Student: Which surface of the target does this minibinder cover?

Tutor: It covers part of the beta sheet, with neighboring helices and loops, of an N-acetyltransferase domain-containing protein from Gammaproteobacteria. All structures and binding effects here are computed, not measured.

Student: The target sequence is: MKLVCKTERLVVRQLTLKDADFVIRLYNDESFIRNIADKNIRTSEDAEIYLTNGPLASYETYGFGLNLVSLRKTGTPIGICGVLKRPELDSPDLGYAFLPEYCNQGYATEASIGVLQHVVKALSLDTVLAVTFPSNKGSNRVLTKVGFELKGTIELYGLENNLYEYRA

The starting binder, our first parent, is: ELRFRKLLDYIDLSPEEFDAVQRQYIAELRRAARRDPGARRMLEIAEERRASGDFSDRRARIIFMALMP

Structure prediction before any mutation:
Amino acid sequence: MKLVCKTERLVVRQLTLKDADFVIRLYNDESFIRNIADKNIRTSEDAEIYLTNGPLASYETYGFGLNLVSLRKTGTPIGICGVLKRPELDSPDLGYAFLPEYCNQGYATEASIGVLQHVVKALSLDTVLAVTFPSNKGSNRVLTKVGFELKGTIELYGLENNLYEYRA
Amino acid sequence: ELRFRKLLDYIDLSPEEFDAVQRQYIAELRRAARRDPGARRMLEIAEERRASGDFSDRRARIIFMALMP
């Protein structure tokens, strides 16, 4: 288990293969599929393949990736949050997704602040990007609260996105 | 929440369409690899997966798609 940070309410740690069931639950949630992607992760074997080739490979390659976010008091997994290196972007970008029952409670802001502080200090990242749908008022507000600056727009996967930048 | 919406579900593409997605992603990795050693490592993995996989098969597609954040 690799700890990334602890916040007031949250523990953020790297994913492991033991998180396969949570990955299935999150990645098959209707809102995740509608707003992010259907990655077709249905079985435990699918989730282990995804974890091995996605987040775990990212930790090995870059020292960062998507992390598990859990409630500090109960250990309940509630979402993911981390930085990703996409070949389409010049710097790593922040990403997160939470189960619907844990949205709109400040968890995305709290986790993002902790993750950014970690990657700046521990990994010496100077710049972190983020992208949102322009109509996603919730995510745009989270990024502003965290300290990102809107820099313009970019096309990703056929869709227009706001492009934000966080400078350490 | 930070989210993308994909235009197509990659798992349901025709073989020709999936091959095109792979080639485009590898081209992006190749471009990034000029300046990013991590992208070079991901490029090597992606090229190996593409060369060895049968992408009419769902599992092979999932393995490749896992490389795409």
């Amino acid at each position: 288990m690799k700890l990334v940070c602890k916040t007031e309410r949250l523990v953020v740690r790297q994913l492991t293969l033991k998180d396969a069931d949570f990955v299935i639950r999150l990645y098959n949630d209707e809102s995740f599929i509608r707003n992010i992607a259907d990655k077709n992760i249905r079985t435990s074997e699918d989730a282990e393949i995804y974890l091995t080739n996605g987040p775990l490979a990212s930790y090995e390659t870059y020292g960062f990736g998507l992390n598990l976010v859990s409630l500090r008091k109960t250990g309940t997994p509630i979402g993911i949050c981390g930085v990703l290196k996409r070949p389409e972007l010049d710097s790593p970008d922040l990403g997160y997704a939470f189960l619907p029952e844990y949205c709109n409670q400040g968890y995305a802001t709290e986790a993002s602040i902790g993750v950014l502080q970690h990657v700046v200090k521990a990994l010496s990242l100077d710049t972190v990007l983020a992208v949102t749908f322009p109509s996603n008022k919730g995510s745009n507000r989270v990024l502003t609260k965290v300290g990102f600056e809107l820099k313009g727009t970019i096309e990703l996967y056929g869709l227009e996105n706001n492009l934000y930048e966080y400078r350490a | 929440e930070l989210r993308f919406r994909k235009l197509l579900d990659y798992i349901d593409l025709s073989p020709e369409e999936f091959d095109a997605v792979q080639r485009q992603y590898i081209a992006e990795l190749r471009r990034a690899a000029r300046r990013d050693p991590g992208a070079r490592r991901m490029l090597e993995i992606a090229e190996e997966r593409r060369a060895s996989g049968d992408f009419s098969d769902r599992r092979a597609r999932i393995i490749f798609m896992a490389l795409m954040p």

What happens with D9Y in the binder's opening loop and A39H in helix 2?

Tutor: The calculation rates the pair about level with the parent, which stays. Tyr9 removes a like-charge encounter with target Asp38 but finds no steady partner. His39 trades a backbone hydrogen bond to target Tyr62 for contact with Lys85 and Pro87 and a bond to Arg86's backbone. Gains and losses may cancel.

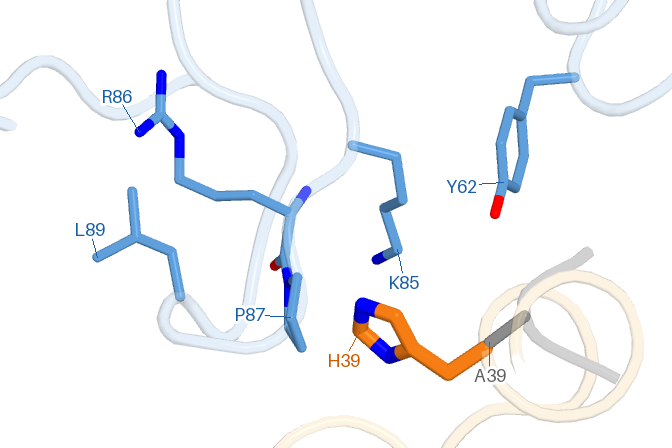
A39H, old side chain gray and new orange, with target Tyr62, Lys85, Arg86 and Pro87 in blue. The close-ups each come from a single predicted structure, whose polar contacts are dashed; the text goes by what most predictions agree on, which may be fewer bonds.

Student: And Y25L in helix 1 with A66L in helix 3?

Tutor: This variant is strongly disfavored by the calculation. Originally, binder Tyr25 rests against target Pro87, and binder Ala66 against target Tyr50 and Asn53. Leucine might crowd the latter site, but the variant has no reliable placement, and neither swap can be blamed alone.

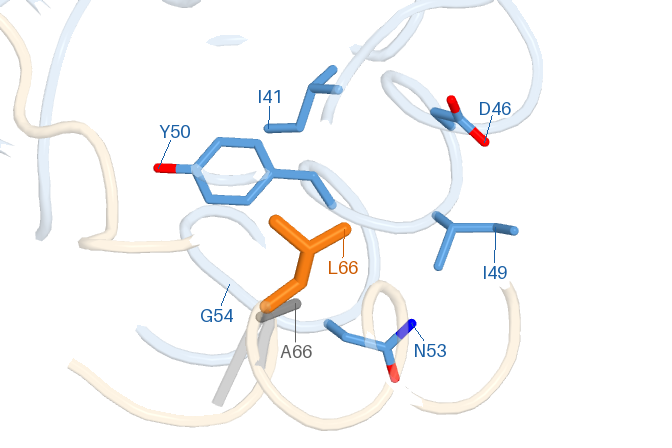
A66L, superimposed on the parent's pose, with target Ile49, Tyr50 and Asn53.

Student: What about A32L in helix 1?

Tutor: It underperforms badly in silico. Binder Ala32 lies against target Pro87, whereas the leucine variant cannot be positioned with confidence. The likely inference is that this spot has too little room for leucine.

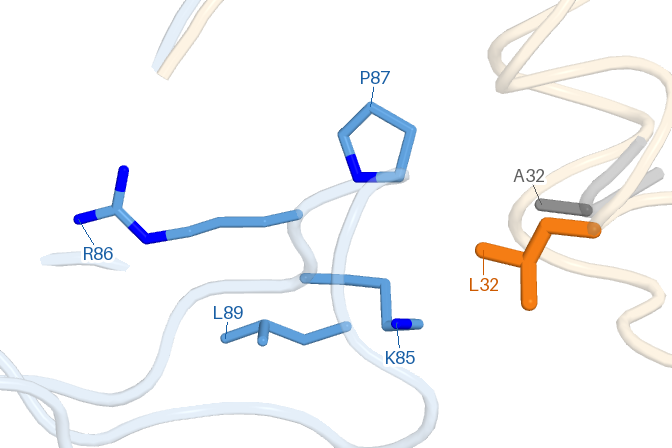
A32L beside target Lys85, Arg86 and Pro87.

Student: How does E28Y, on the same helix, fare?

Tutor: The modelled interface holds steady, so the parent remains. Tyrosine keeps glutamate's contacts with target Pro87 and Glu88 and also reaches Tyr157, without evident benefit.

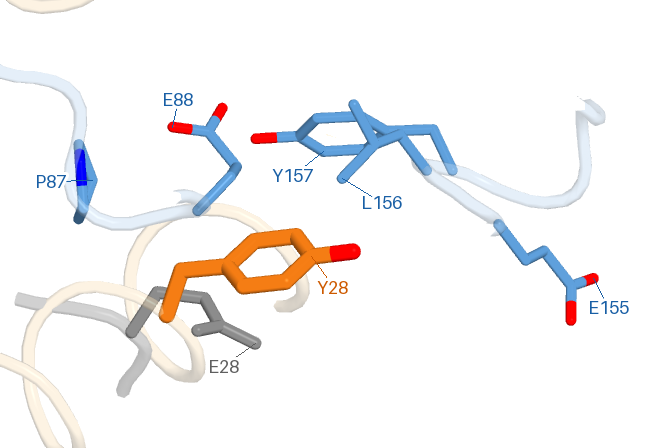
E28Y with target Pro87, Glu88 and Tyr157.

Student: What does R3N do in the opening loop?

Tutor: The modelled interface improves, and this becomes the parent. Binder Arg3 lay against target Asn35 and Ile36. Asn3 instead settles against target Gly95 and Tyr96, hydrogen-bonds to the backbones of Leu94 and Tyr96, and pairs its own backbone with Tyr96. A short amide can both donate and accept hydrogen bonds, which probably suits this strand's available backbone groups.

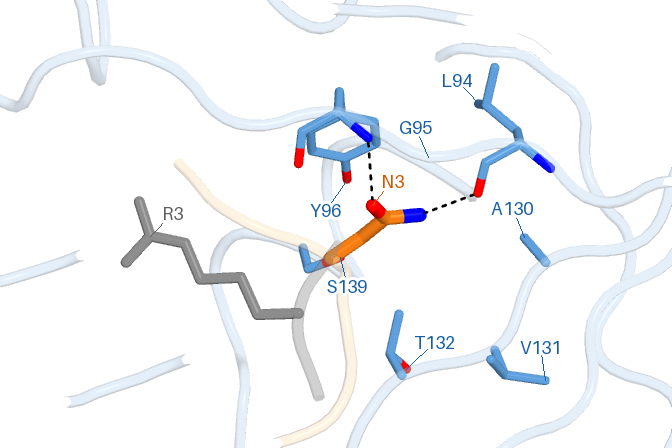
R3N alongside target Leu94, Gly95 and Tyr96.

Student: And F4L, next door?

Tutor: It makes little difference in silico, and phenylalanine stays. Binder Phe4 touches target Ile36, Leu66, Leu84, Gly95, Tyr96 and Ala97, a largely hydrophobic patch. Leucine retains only Ile36, so the contacts do not readily explain the tie.

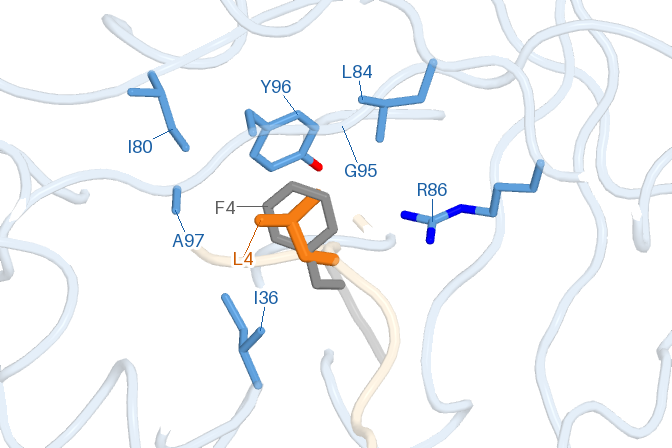
F4L among target Ile36, Leu84, Tyr96 and Ala97.

Student: What about D9N in that loop together with I63A in helix 3?

Tutor: The pair is strongly favored by the calculation, and both swaps carry forward. In this parent, binder Asp9 hydrogen-bonds to target Asp38's backbone, and binder Ile63 leans on target Ile49. Asn9 only grazes Asp38, and Ala63 only grazes target Ile49 and Asn53, while binder Met68 gains contact with target Tyr157. Removing negative charge near an aspartate or easing the helix's fit may help, but the contacts explain little, and the swaps' effects cannot be separated.

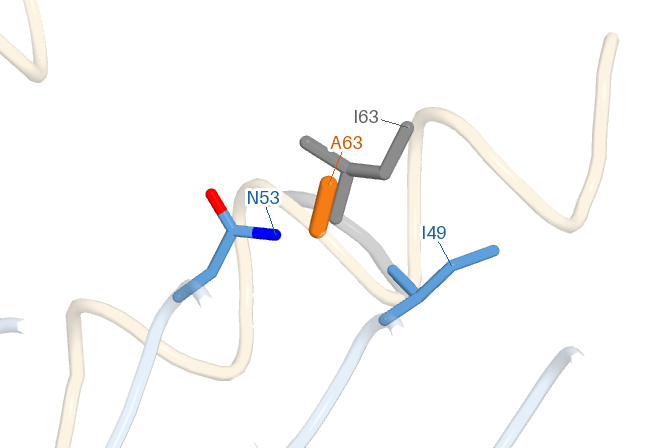
I63A opposite target Ile49 and Asn53.

Student: How about L2E near the N-terminus with I62F in helix 3?

Tutor: The modelled interface deteriorates sharply. Binder Leu2 nestles against target Asn35, Ile36 and Ala97, its backbone bonding to Asn136 and Ser139; glutamate holds none of these. Phe62 keeps isoleucine's contacts with target Asp46, Ile49 and Tyr50 and adds Ile41. Putting a charge in place of a hydrophobic anchor seems costly, though the larger ring could contribute.

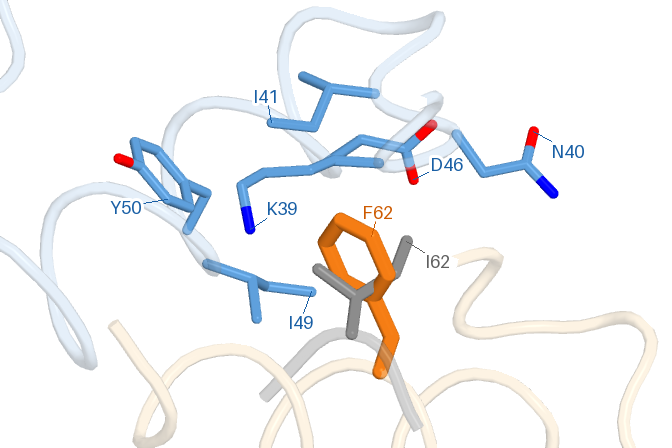
I62F with target Ile41, Asp46, Ile49 and Tyr50.

Student: What comes of Y10I in the opening loop?

Tutor: The calculation has no real preference, so the parent stands. Neither side chain steadily touches the target, which may explain the indifference.

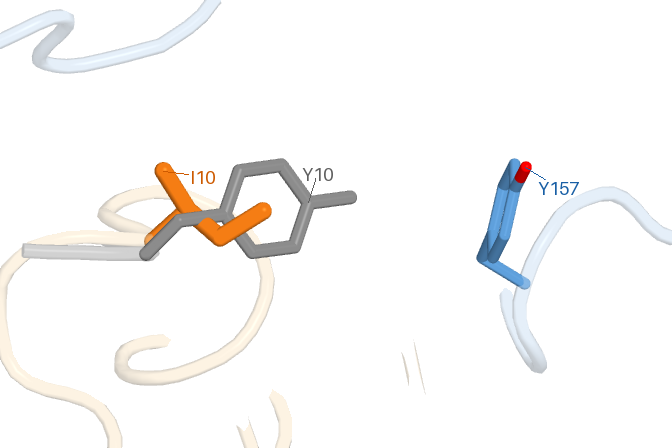
Y10I shown with target Tyr157.

Student: And F4Q combined with A32T?

Tutor: That variant underperforms in silico. Binder Phe4 contacts target Ile36 in this parent, while glutamine has no lasting partner. Thr32 touches target Pro87 as alanine did. Since leucine was tolerated at position 4, lost hydrophobicity is a plausible cause, although threonine's extra bulk may also matter.

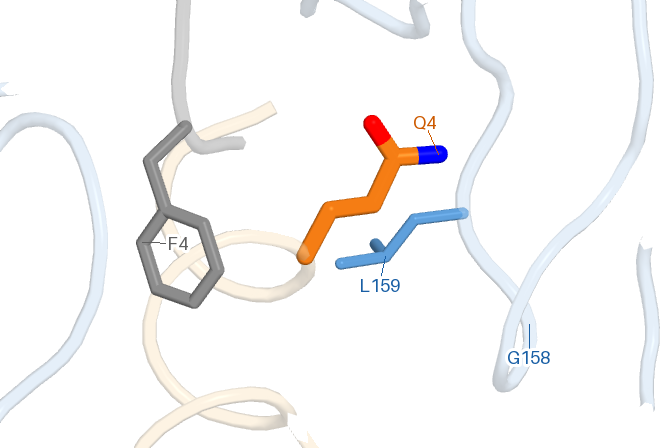
F4Q, with the parent superimposed on the variant's pose, and target Gly158 and Leu159.

Student: What happens with R5K in the opening loop and A66E in helix 3?

Tutor: Together they are heavily disfavored by the calculation. Binder Arg5 only brushed target Ile36, Leu156 and Asn161; lysine lies against Asn35 and Ile36. Glu66 gives up alanine's contacts with target Tyr50 and Asn53 and scarcely reaches Ile49. The binder shifts, losing contacts with target Asn40, Thr61 and Tyr62. Position 66 may need a small residue, but both larger replacements came with another swap.

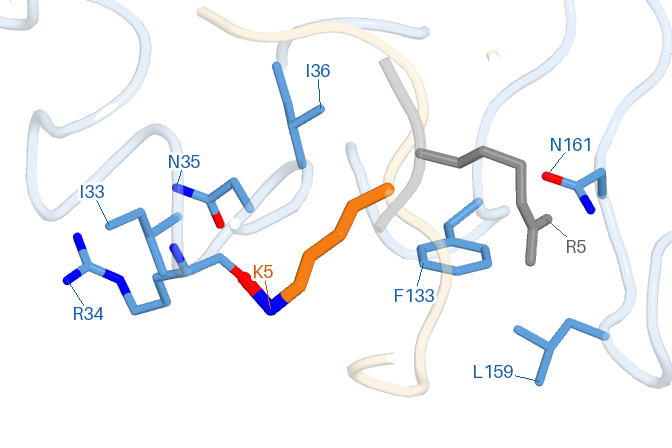
R5K near target Asn35, Ile36 and Asn161.

Student: What about I45R in helix 2?

Tutor: It outperforms the parent in silico and replaces it. Isoleucine had no consistent target contact. Arginine lies along target Ala57, forms a salt bridge with Glu60 and hydrogen-bonds to Thr61. Its length and charged tip appear to span a gap that isoleucine cannot.

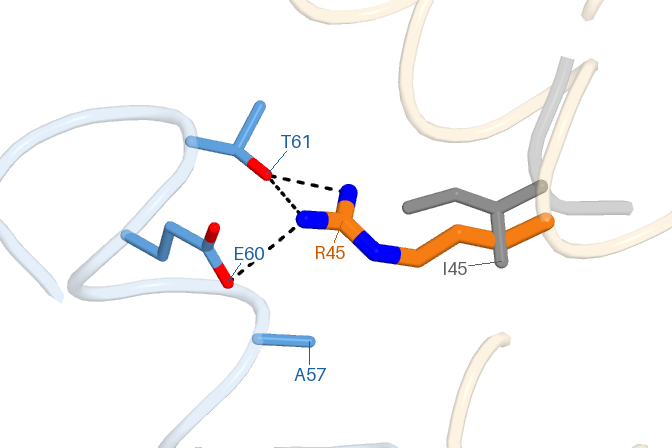
I45R facing target Ala57, Glu60 and Thr61.

Student: And D36S, in the loop before helix 2?

Tutor: Here the modelled interface deteriorates. Binder Asp36 touches and hydrogen-bonds to target Tyr62. Serine makes no steady contact, and binder Ala39's backbone bond to that tyrosine also disappears. Serine is probably too short to stand in for the carboxylate.

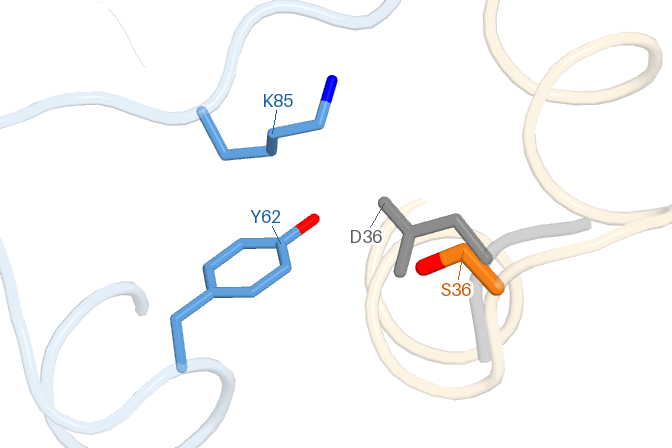
D36S with target Tyr62 and Lys85.

Student: How does E28R in helix 1 compare?

Tutor: It comes out about even in silico and is not kept. Arginine preserves the contacts with target Pro87 and Glu88, adding Tyr157 and a salt bridge to Glu88. Acidic, aromatic and basic residues all fare similarly, suggesting a permissive position.

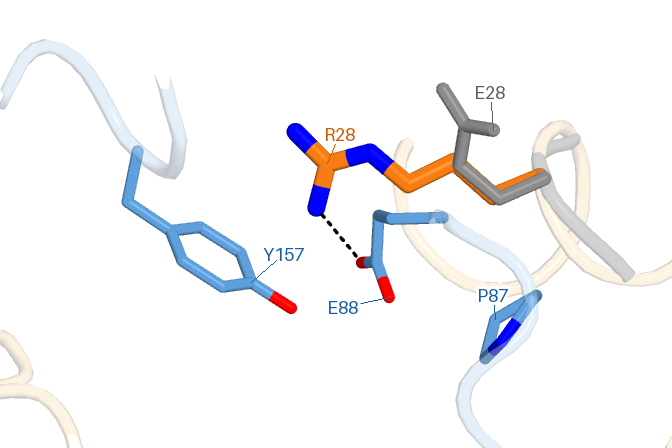
E28R beside target Pro87, Glu88 and Tyr157.

Student: What does G38Y do in helix 2?

Tutor: The swap is strongly disfavored by the calculation. Glycine skims target Thr61 and Tyr62, whereas tyrosine presses against Tyr62, Phe64, Lys85 and Pro92. The binder moves, its Glu1 losing target Cys103 and its Leu2 losing target Asn35 and Ile36. Accommodating the ring may disturb that distant anchor.

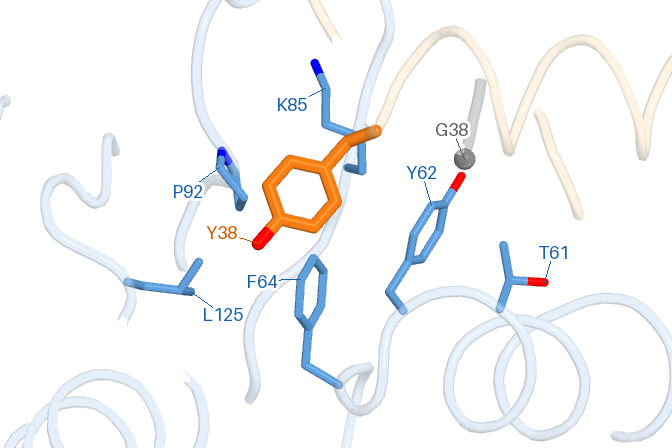
G38Y among target Tyr62, Phe64, Lys85 and Pro92.

Student: And G38S with R45K, both in helix 2?

Tutor: This pair underperforms by a wide margin in silico. Ser38 meets target Tyr62, but binder Asp36 and Ala39 lose their hydrogen bonds to it. Lys45 keeps the bond to target Thr61 while losing Ala57 and the Glu60 salt bridge. Crowding at position 38, lysine's shorter reach, or both could be responsible.

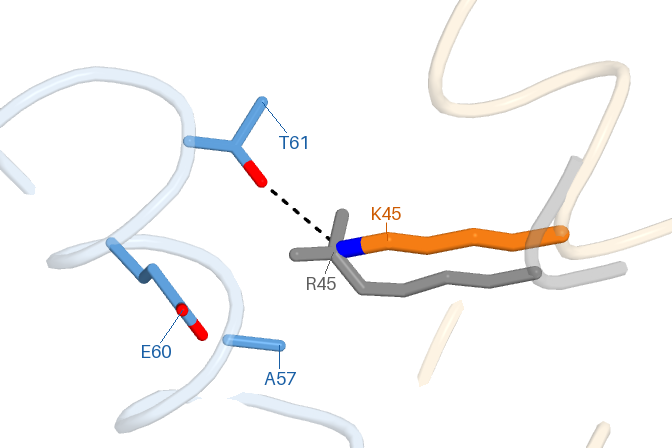
R45K with target Ala57, Glu60 and Thr61.

Student: Which design comes out best overall?

Tutor: The one carrying R3N, D9N, I45R and I63A, which far outperforms the start in silico and has a confidently predicted interface. Its sequence is: ELNFRKLLNYIDLSPEEFDAVQRQYIAELRRAARRDPGARRMLERAEERRASGDFSDRRARIAFMALMP

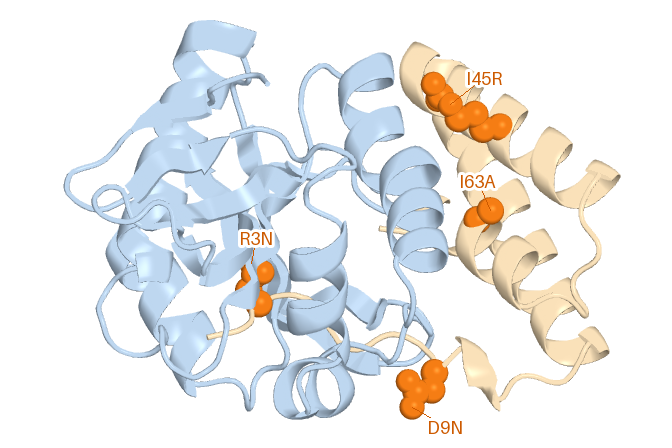
The final complex, target pale blue and binder pale orange, with side chains differing from the start as orange spheres.

Student: So what does this target want from a binder?

Tutor: The predictions favor an opening loop fitted against the target's sheet, with hydrophobic Leu2, Asn3 bonding to the strand backbone, and phenylalanine or leucine at position 4. They also favor binder Asp36 bonding to target Tyr62, and binder Arg45 reaching target Glu60 and Thr61. Neutral Asn9 and small Ala63 are favored as a pair. The binder's Arg58 and Arg59 add modelled salt bridges to target Asp46 and Glu45, though no swap tests them.

The calculation argues against bulk at binder positions 32 and 38, and probably 66. Less certainly, it argues against charged or polar residues at 2 and 4, and lysine at 45. Positions 10 and 28 appear tolerant, but where the binder sits close to target Pro87, Tyr62 and Tyr50, the predictions favor keeping its Ala32, Gly38 and Ala66 small.